Interviewer: The target is an exosome protein from a Euryarchaeota archaeon, possibly a single domain of it: MAQCMSIRSIHVKVIASAIDDIELISNAVSNLLHKEAELEITRSKSYHGAMQTTIEGSAKRRRDVKQVANNFPRSFFNDLINNELERRIDDSKFLHFRLDLQEFVKGNIVLVKGDGRRHPVKVRMKIESYPGQDPLTEATKFLSGLATQTTEKDEPSITGS

The starting design is a 63-residue minibinder: NSKVDGMSNEELKEWYKEEMKILAFEAKLAVDEGDIDELQHVEHEMIMLQQFYIEELERRARQ

In silico complex, binder last:
């Protein structure tokens, strides 16, 4: 608990095609990070020459990182643990995962599990660990801890809207 | 680009290495998921990053 935040930063990137709704995607990214997040929006040509828009943002302050982590359903962390977590951790101690874009713009957090979807929401989290520690073990401990917390995200809505 | 202005050459090199590692890993994930279009996008980004780094070093060498 003293190293209490095992995530140092969270970065979100979406590469939107010309037919995607840029405002809708930008709003979803801001809602995940925090509403005042400064998004970087860049236009470029894809490898096949069509224009695309890259939307990205980060949470780097400890309070903001905690808030972003709380925006994920607790069950999502079990999904990560149970779906090839080892292959999602790189040598620089980033945990990488991809979210379904169509669900993301609706406000739903759904892990992409290798179903070939294009232009997903790319998330990476910098995992804080000491030299010599196994990043997979530390990530598993961290995600298990998050998965067992009870938050409003895990409770059914009762408002009847 | 202002994101590298104020970096020493050593800091710029470490920044470039870290950014390239991120892209390399994204390419690996695209391969694992069978997403060929994503792989080609990432490979293009890697080329552009490499070109940016080379040009920035050349710009600094002229100062």
């Amino acid at each position: 608990m003293a190293q209490c935040m095992s995530i140092r930063s969270i970065h979100v990137k979406v590469i939107a095609s010309a037919i995607d709704d840029i405002e809708l995607i930008s709003n979803a990214v801001s809602n995940l990070l925090h509403k005042e997040a400064e998004l970087e929006i860049t236009r470029s040509k894809s490898y096949h020459g069509a224009m695309q828009t890259t939307i990205e943002g980060s949470a780097k302050r400890r309070r903001d990182v905690k808030q972003v982590a709380n925006n994920f359903p607790r069950s999502f962390f079990n999904d990560l643990i149970n779906n090839e977590l080892e292959r999602r951790i790189d040598d620089s101690k980033f945990l990488h995962f991809r979210l379904d874009l169509q669900e993301f713009v609706k406000g739903n957090i759904v892990l992409v599990k290798g179903d070939g979807r294009r232009h997903p929401v790319k998330v990476r989290m910098k995992i804080e660990s000491y030299p010599g520690q196994d990043p997979l073990t530390e990530a598993t401990k961290f995600l298990s801890g998050l998965a067992t917390q009870t938050t409003e995200k895990d409770e059914p809505s009762i408002t009847g809207s | 680009n202002s994101k590298v202005d104020g970096m020493s050459n050593e800091e710029l090199k470490e920044w470039y290495k870290e950014e390239m590692k991120i892209l390399a890993f994204e390419a690996k994930l695209a391969v694992d998921e069978g997403d060929i279009d994503e792989l080609q996008h990432v490979e293009h980004e890697m080329i552009m990053l490499q070109q940016f780094y080379i040009e920035e070093l050349e710009r600094r060498a002229r100062q």

How does it sit on the target?

Designer: It lays two helices across a face rich in arginine and lysine. On the first, binder F25 rests among target R88, I89, D90 and H96, while the second reaches target Y47 and H119. Acidic binder residues supply salt bridges: E26 to target K13 and K122, E33 and D35 to target R98, E38 to target K122, and E45 to target K13. All structures and binding effects here are computed predictions, with no laboratory measurement behind them.

Interviewer: With that design as the current lead, what does Q40F/E45W do?

Designer: It is predicted to destabilize the complex. On the binder's second helix, Q40 hydrogen-bonds to target Y47 and E45 pairs with target K13. With aromatic rings in their place, the mutant has no reliable pose. Losing those polar contacts may be the cause, but the mutations cannot be judged separately.

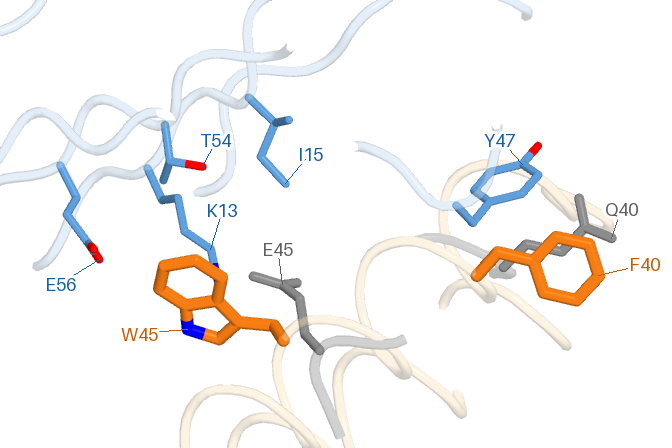
Q40F/E45W near target K13, I15 and Y47, with old side chains in gray, new ones in orange and target residues in blue. The close-ups each come from a single predicted structure, whose polar contacts are dashed; some don't hold up in repeat predictions, and the text doesn't count them.

Interviewer: What about F25T, on the first helix?

Designer: This mutant is predicted to bind more weakly. The phenylalanine spans target R88, I89, D90 and H96, and with threonine the binder's placement becomes uncertain. A small polar side chain probably cannot cover that patch.

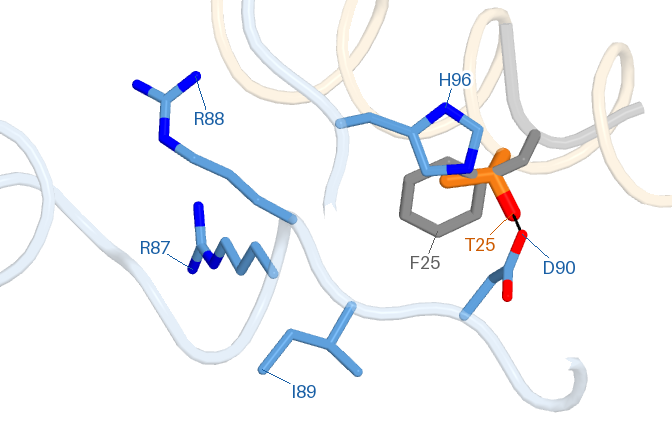
F25T beside target R88, I89, D90 and H96.

Interviewer: And F25L?

Designer: Weaker binding is predicted again, with no dependable pose. Leucine keeps the position hydrophobic, so the patch around target H96 seems to need something more, perhaps the breadth and flatness of a ring.

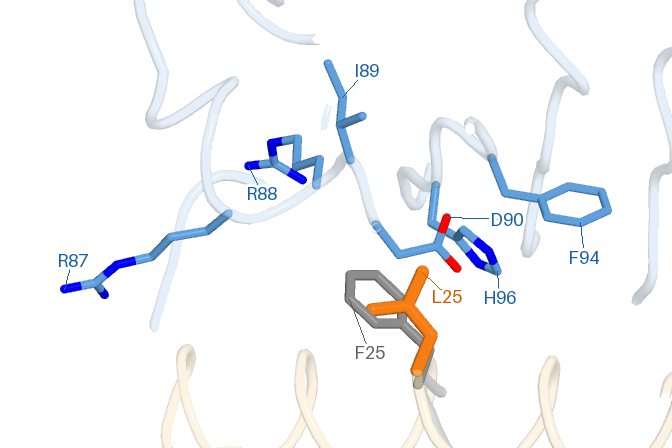
F25L among target R88, I89, D90, F94 and H96.

Interviewer: How does I22Q/E38H/Q40T compare?

Designer: Predicted binding is about the same, so the current lead stays. The pose shifts, and binder Q22 hydrogen-bonds to target R124 while packing against target H96 in place of F94. Binder H38 gives up the salt bridge to target K122 and leans on target R98, and binder T40 lets go of target Y47. The gains and losses plausibly cancel.

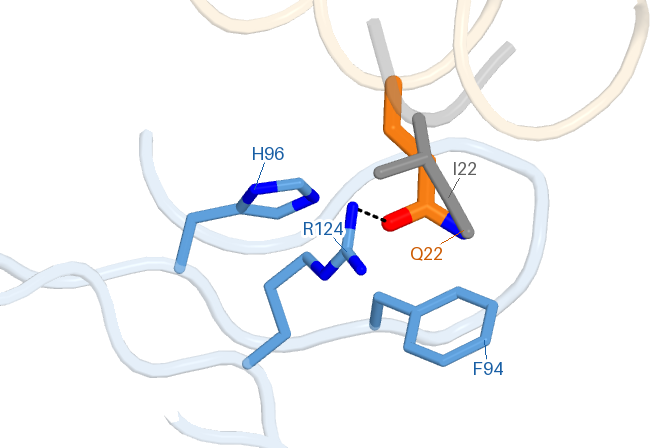
I22Q with target F94, H96 and R124.

Interviewer: What happens with L23M/H44F?

Designer: The complex's predicted stability is essentially unchanged. Both original residues only graze the target. Binder M23 finds no lasting partner, while F44 settles against target S46 and Y47. Elsewhere, binder E45 trades its salt bridge to target K13 for a hydrogen bond to target Q52, which may offset the added packing.

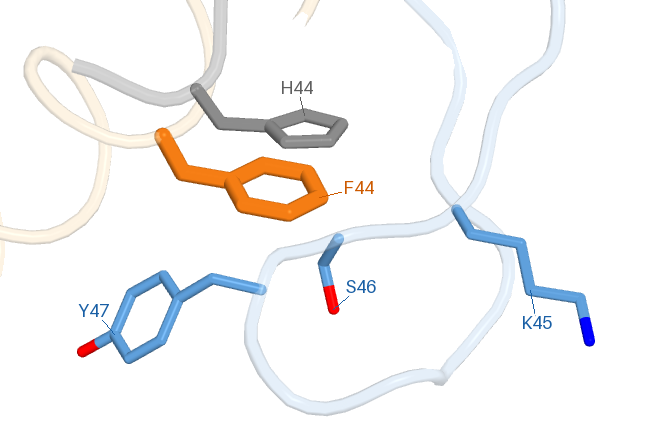
H44F next to target K45, S46 and Y47.

Interviewer: And K3H/E33T/E45D?

Designer: That combination is predicted to destabilize the complex, and its pose is unresolved. Binder K3 is peripheral, but E33 and E45 pair with target R98 and K13. Threonine removes one charge and aspartate shortens the reach of the other, so either could be responsible.

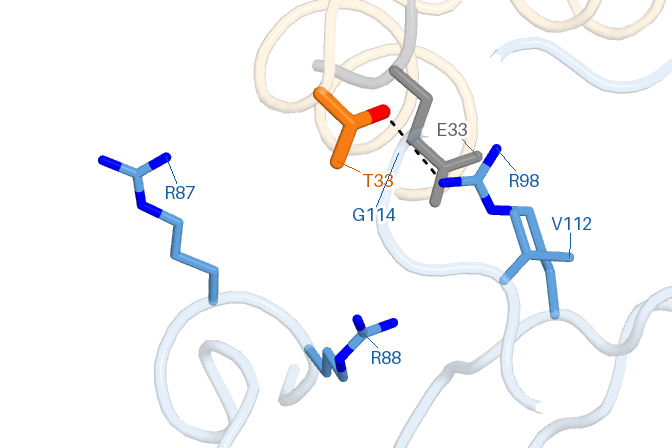
E33T near target R87, R98 and G114.

Interviewer: What does E38F do?

Designer: It is predicted to bind much more tightly, and becomes the current lead. On the second helix, a salt bridge to target K122 gives way to a ring lying against target R98, P120 and K122. Proline and the long carbon stems of arginine and lysine offer nonpolar surface even in a charged patch, which probably suits phenylalanine. The pose also shifts, and binder K21 gains a hydrogen bond to target S92.

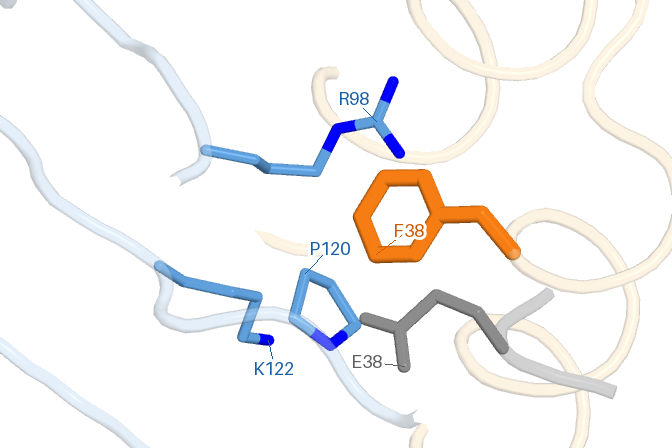
E38F with target R98, P120 and K122.

Interviewer: On that background, what about F25H/D37Q?

Designer: Far weaker binding is predicted, and the binder cannot be placed with confidence. Binder D37 had rested on target G116, and F25 on its usual patch. Histidine's smaller, more polar ring is a likely cause given the other mutations at 25, although D37Q may contribute.

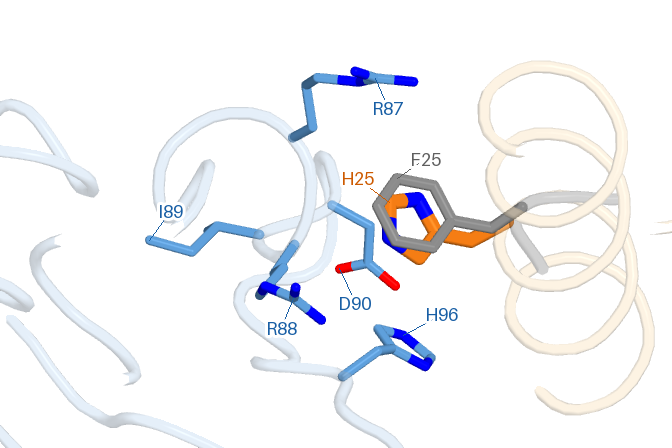
F25H beside target R88, I89, D90 and H96.

Interviewer: How does F38I/H41R fare?

Designer: It is predicted to destabilize the complex greatly. Binder I38 keeps target P120 but loses R98 and K122. Binder R41 still lies against target H119 and adds a hydrogen bond to it. Reduced packing at 38 and extra positive charge near a basic surface are both plausible costs.

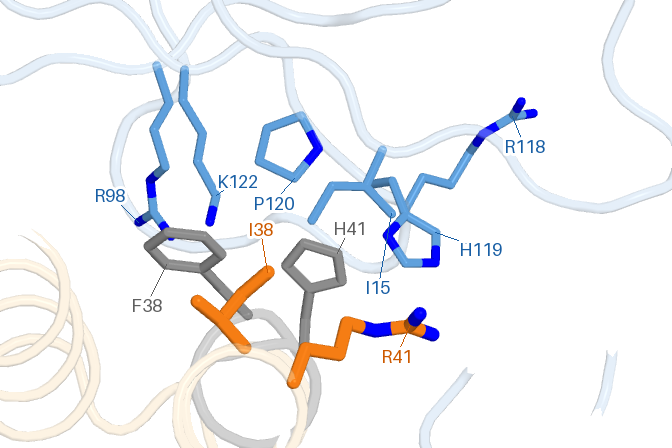
F38I/H41R near target R98, H119, P120 and K122.

Interviewer: And F25L, now with F38 present?

Designer: The mutant is predicted to bind far more weakly than the current lead. No trustworthy pose remains once the ring against target R88, I89, D90 and H96 is gone. Binder F38 apparently cannot stand in for F25.

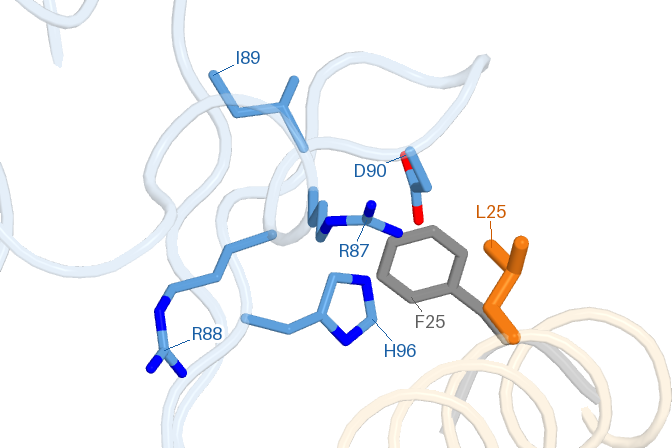
F25L laid onto the earlier design's pose, with target R88, I89, D90 and H96.

Interviewer: What about L29M/F38M?

Designer: Binding is predicted to weaken. On the first helix, binder residue 29 switches from target R87 to H96. Binder M38 reaches target P120 and K122 but misses R98. A flexible chain may cover this site less well than a ring, though neither mutation is isolated here.

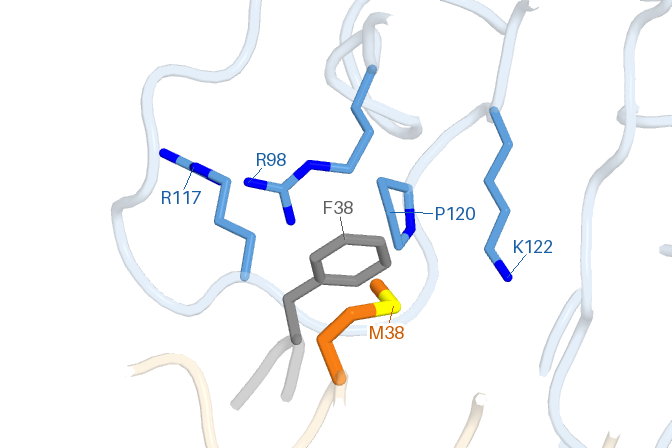
F38M beside target R98, P120 and K122.

Interviewer: And L29R alone?

Designer: It is predicted to destabilize the complex. The arginine keeps leucine's contact with target R87 and forms a salt bridge to target E84, but it also comes close to target R88. That repulsion may outweigh the new pairing.

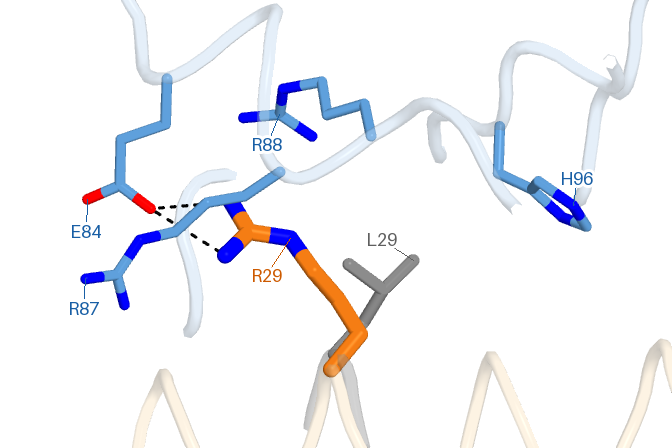
L29R among target E84, R87, R88 and H96.

Interviewer: What comes of K3R/E33D/F38V?

Designer: This mutant is predicted to bind more weakly. Binder R3 gains a salt bridge to target E56, and binder D33 pairs with target R87 as well as R98. However, binder V38 only brushes target R98 and leaves P120 and K122. The lost packing probably costs more than the salt bridges return.

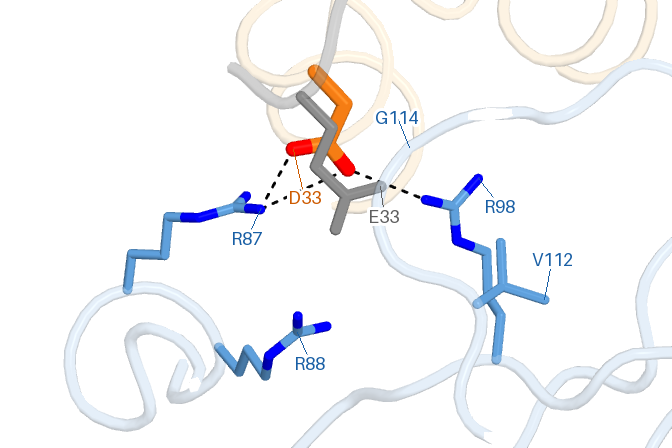
E33D with target R87, R98 and G114.

Interviewer: How about D37N/H44D?

Designer: The pair is predicted to stabilize the complex, and joins E38F in the current lead. Binder residue 37 goes from resting on target G116 to skimming G116 and R118. Binder residue 44, previously without a steady partner, just reaches target Y47 and H48. These faint contacts do not explain the gain.

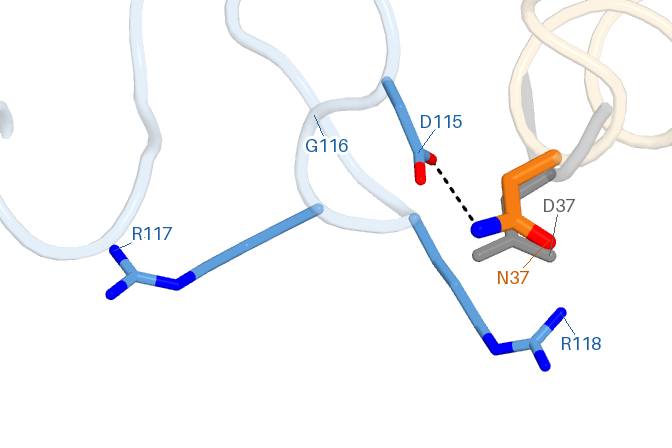
D37N by target D115, G116, R117 and R118.

Interviewer: What does E26R do?

Designer: A large destabilization is predicted, with no well-defined pose. Binder E26, on the first helix, lies against target K122 and forms a salt bridge with it. Reversing the charge presumably turns attraction into repulsion.

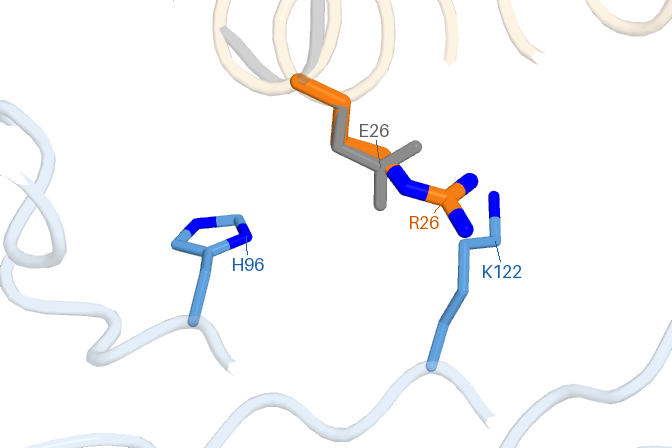
E26R laid onto the earlier design's pose, with target H96 and K122.

Interviewer: And F25H/H41Y?

Designer: It is predicted to bind much more weakly. Binder Y41 keeps target I15 and H119, extends to P120 and K122, and hydrogen-bonds to the I15 backbone. Binder H25 hydrogen-bonds to the backbone of target R87 but stops packing against R88 and I89. The other mutants at 25 make that loss the likelier cause, without clearing the tyrosine.

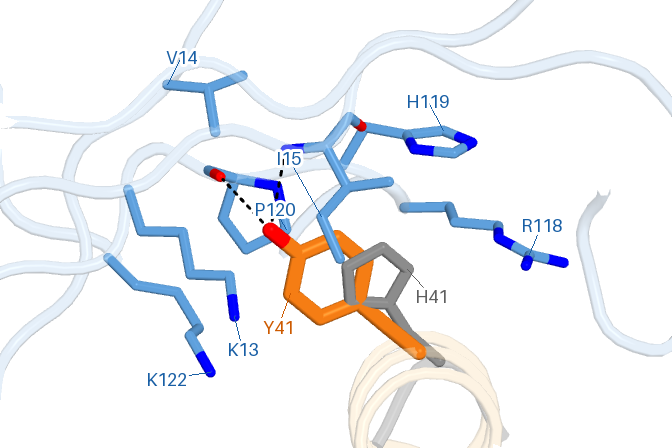
H41Y among target I15, H119, P120 and K122.

Interviewer: What about K3R/I22T?

Designer: Predicted binding stays about level, and neither mutation is kept. Both positions had little contact. Now binder R3 forms salt bridges to target E40 and E56, and binder T22 hydrogen-bonds to target R124. Such polar contacts compete with water, which may be why they add so little.

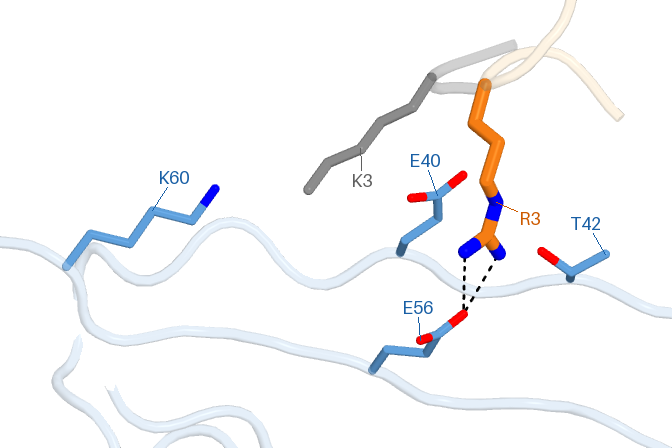
K3R near target E40 and E56.

Interviewer: How does D35T/N37E/E45F compare?

Designer: It is predicted to destabilize the complex severely, leaving the pose uncertain. Binder D35, in the loop between the helices, had paired with target R98, and binder E45 with target K13 and K122, whereas binder N37 made only glancing contact. Removing both acids is the likely problem, and a new one at 37 does not rescue it.

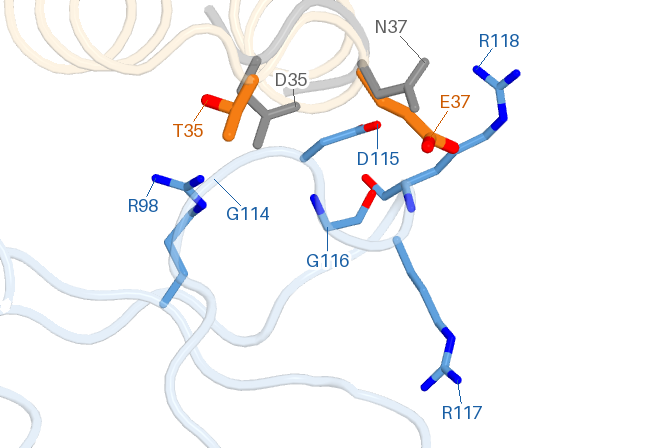
D35T/N37E laid onto the earlier design's pose, with target R98, G114, G116 and R118.

Interviewer: And E33D/H41L/M46I?

Designer: This mutant is predicted to bind more tightly and becomes the current lead. Binder D33 keeps the salt bridge to target R98, swaps target R88 for R87, and nestles against target G114. Binder L41 covers target I15 and H119 as histidine did, with a more hydrophobic side chain. Binder position 46 has no steady contact before or after. Position 33 or 41 could explain the gain, but no single mutation can take the credit.

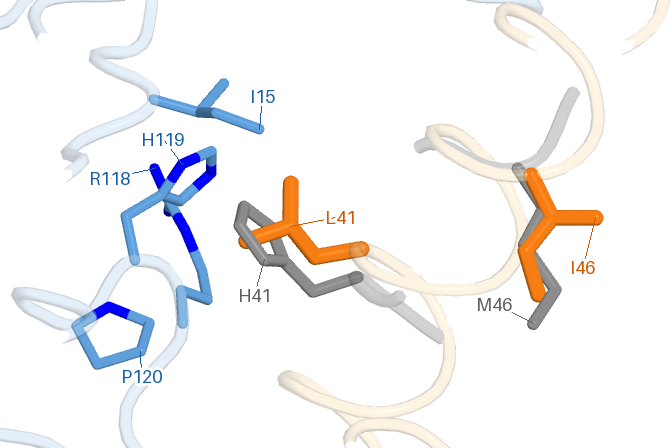
H41L/M46I with target I15, R118, H119 and P120.

Interviewer: Which design is best overall?

Designer: The one carrying E33D/D37N/E38F/H41L/H44D/M46I, which is predicted to bind far more tightly than the start, with a confidently modelled interface: NSKVDGMSNEELKEWYKEEMKILAFEAKLAVDDGDINFLQLVEDEIIMLQQFYIEELERRARQ

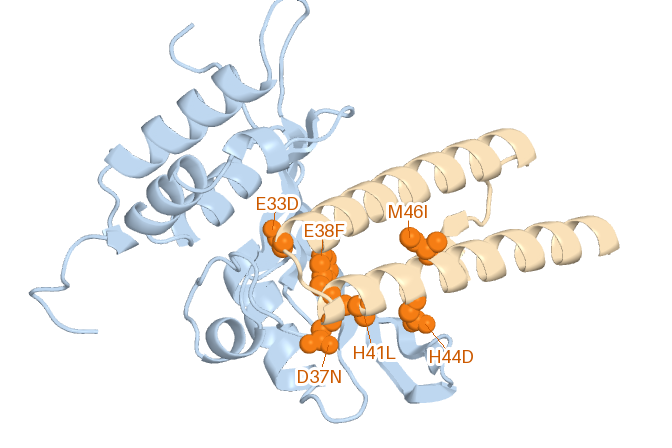
The whole final complex, with the target in pale blue, the binder in pale orange and side chains that differ from the start as orange spheres.

Interviewer: So what does this target want from a binder?

Designer: The predictions favor phenylalanine anchors surrounded by acids. Binder F25 covers target R88, I89, D90 and H96, and binder F38 covers target R98, P120 and K122. Single mutations support both, as they do binder E26 beside target K122 and binder L29 against target R87. With less direct evidence, the predictions also favor binder acids at 33 and 35 facing target R98, glutamate at 45 facing target K13 and K122, and leucine at 41 on target I15 and H119. Binder N37 and D44 are favored as a pair, and in the final model they hydrogen-bond to the backbones of target G116 and Y47.

The predictions argue against smaller or more polar replacements for either phenylalanine, arginine at binder position 26 or 29, and stripping away the acids at 33, 35 and 45. Extra polar contacts at the edge seem to offer little, so keep both rings well packed first.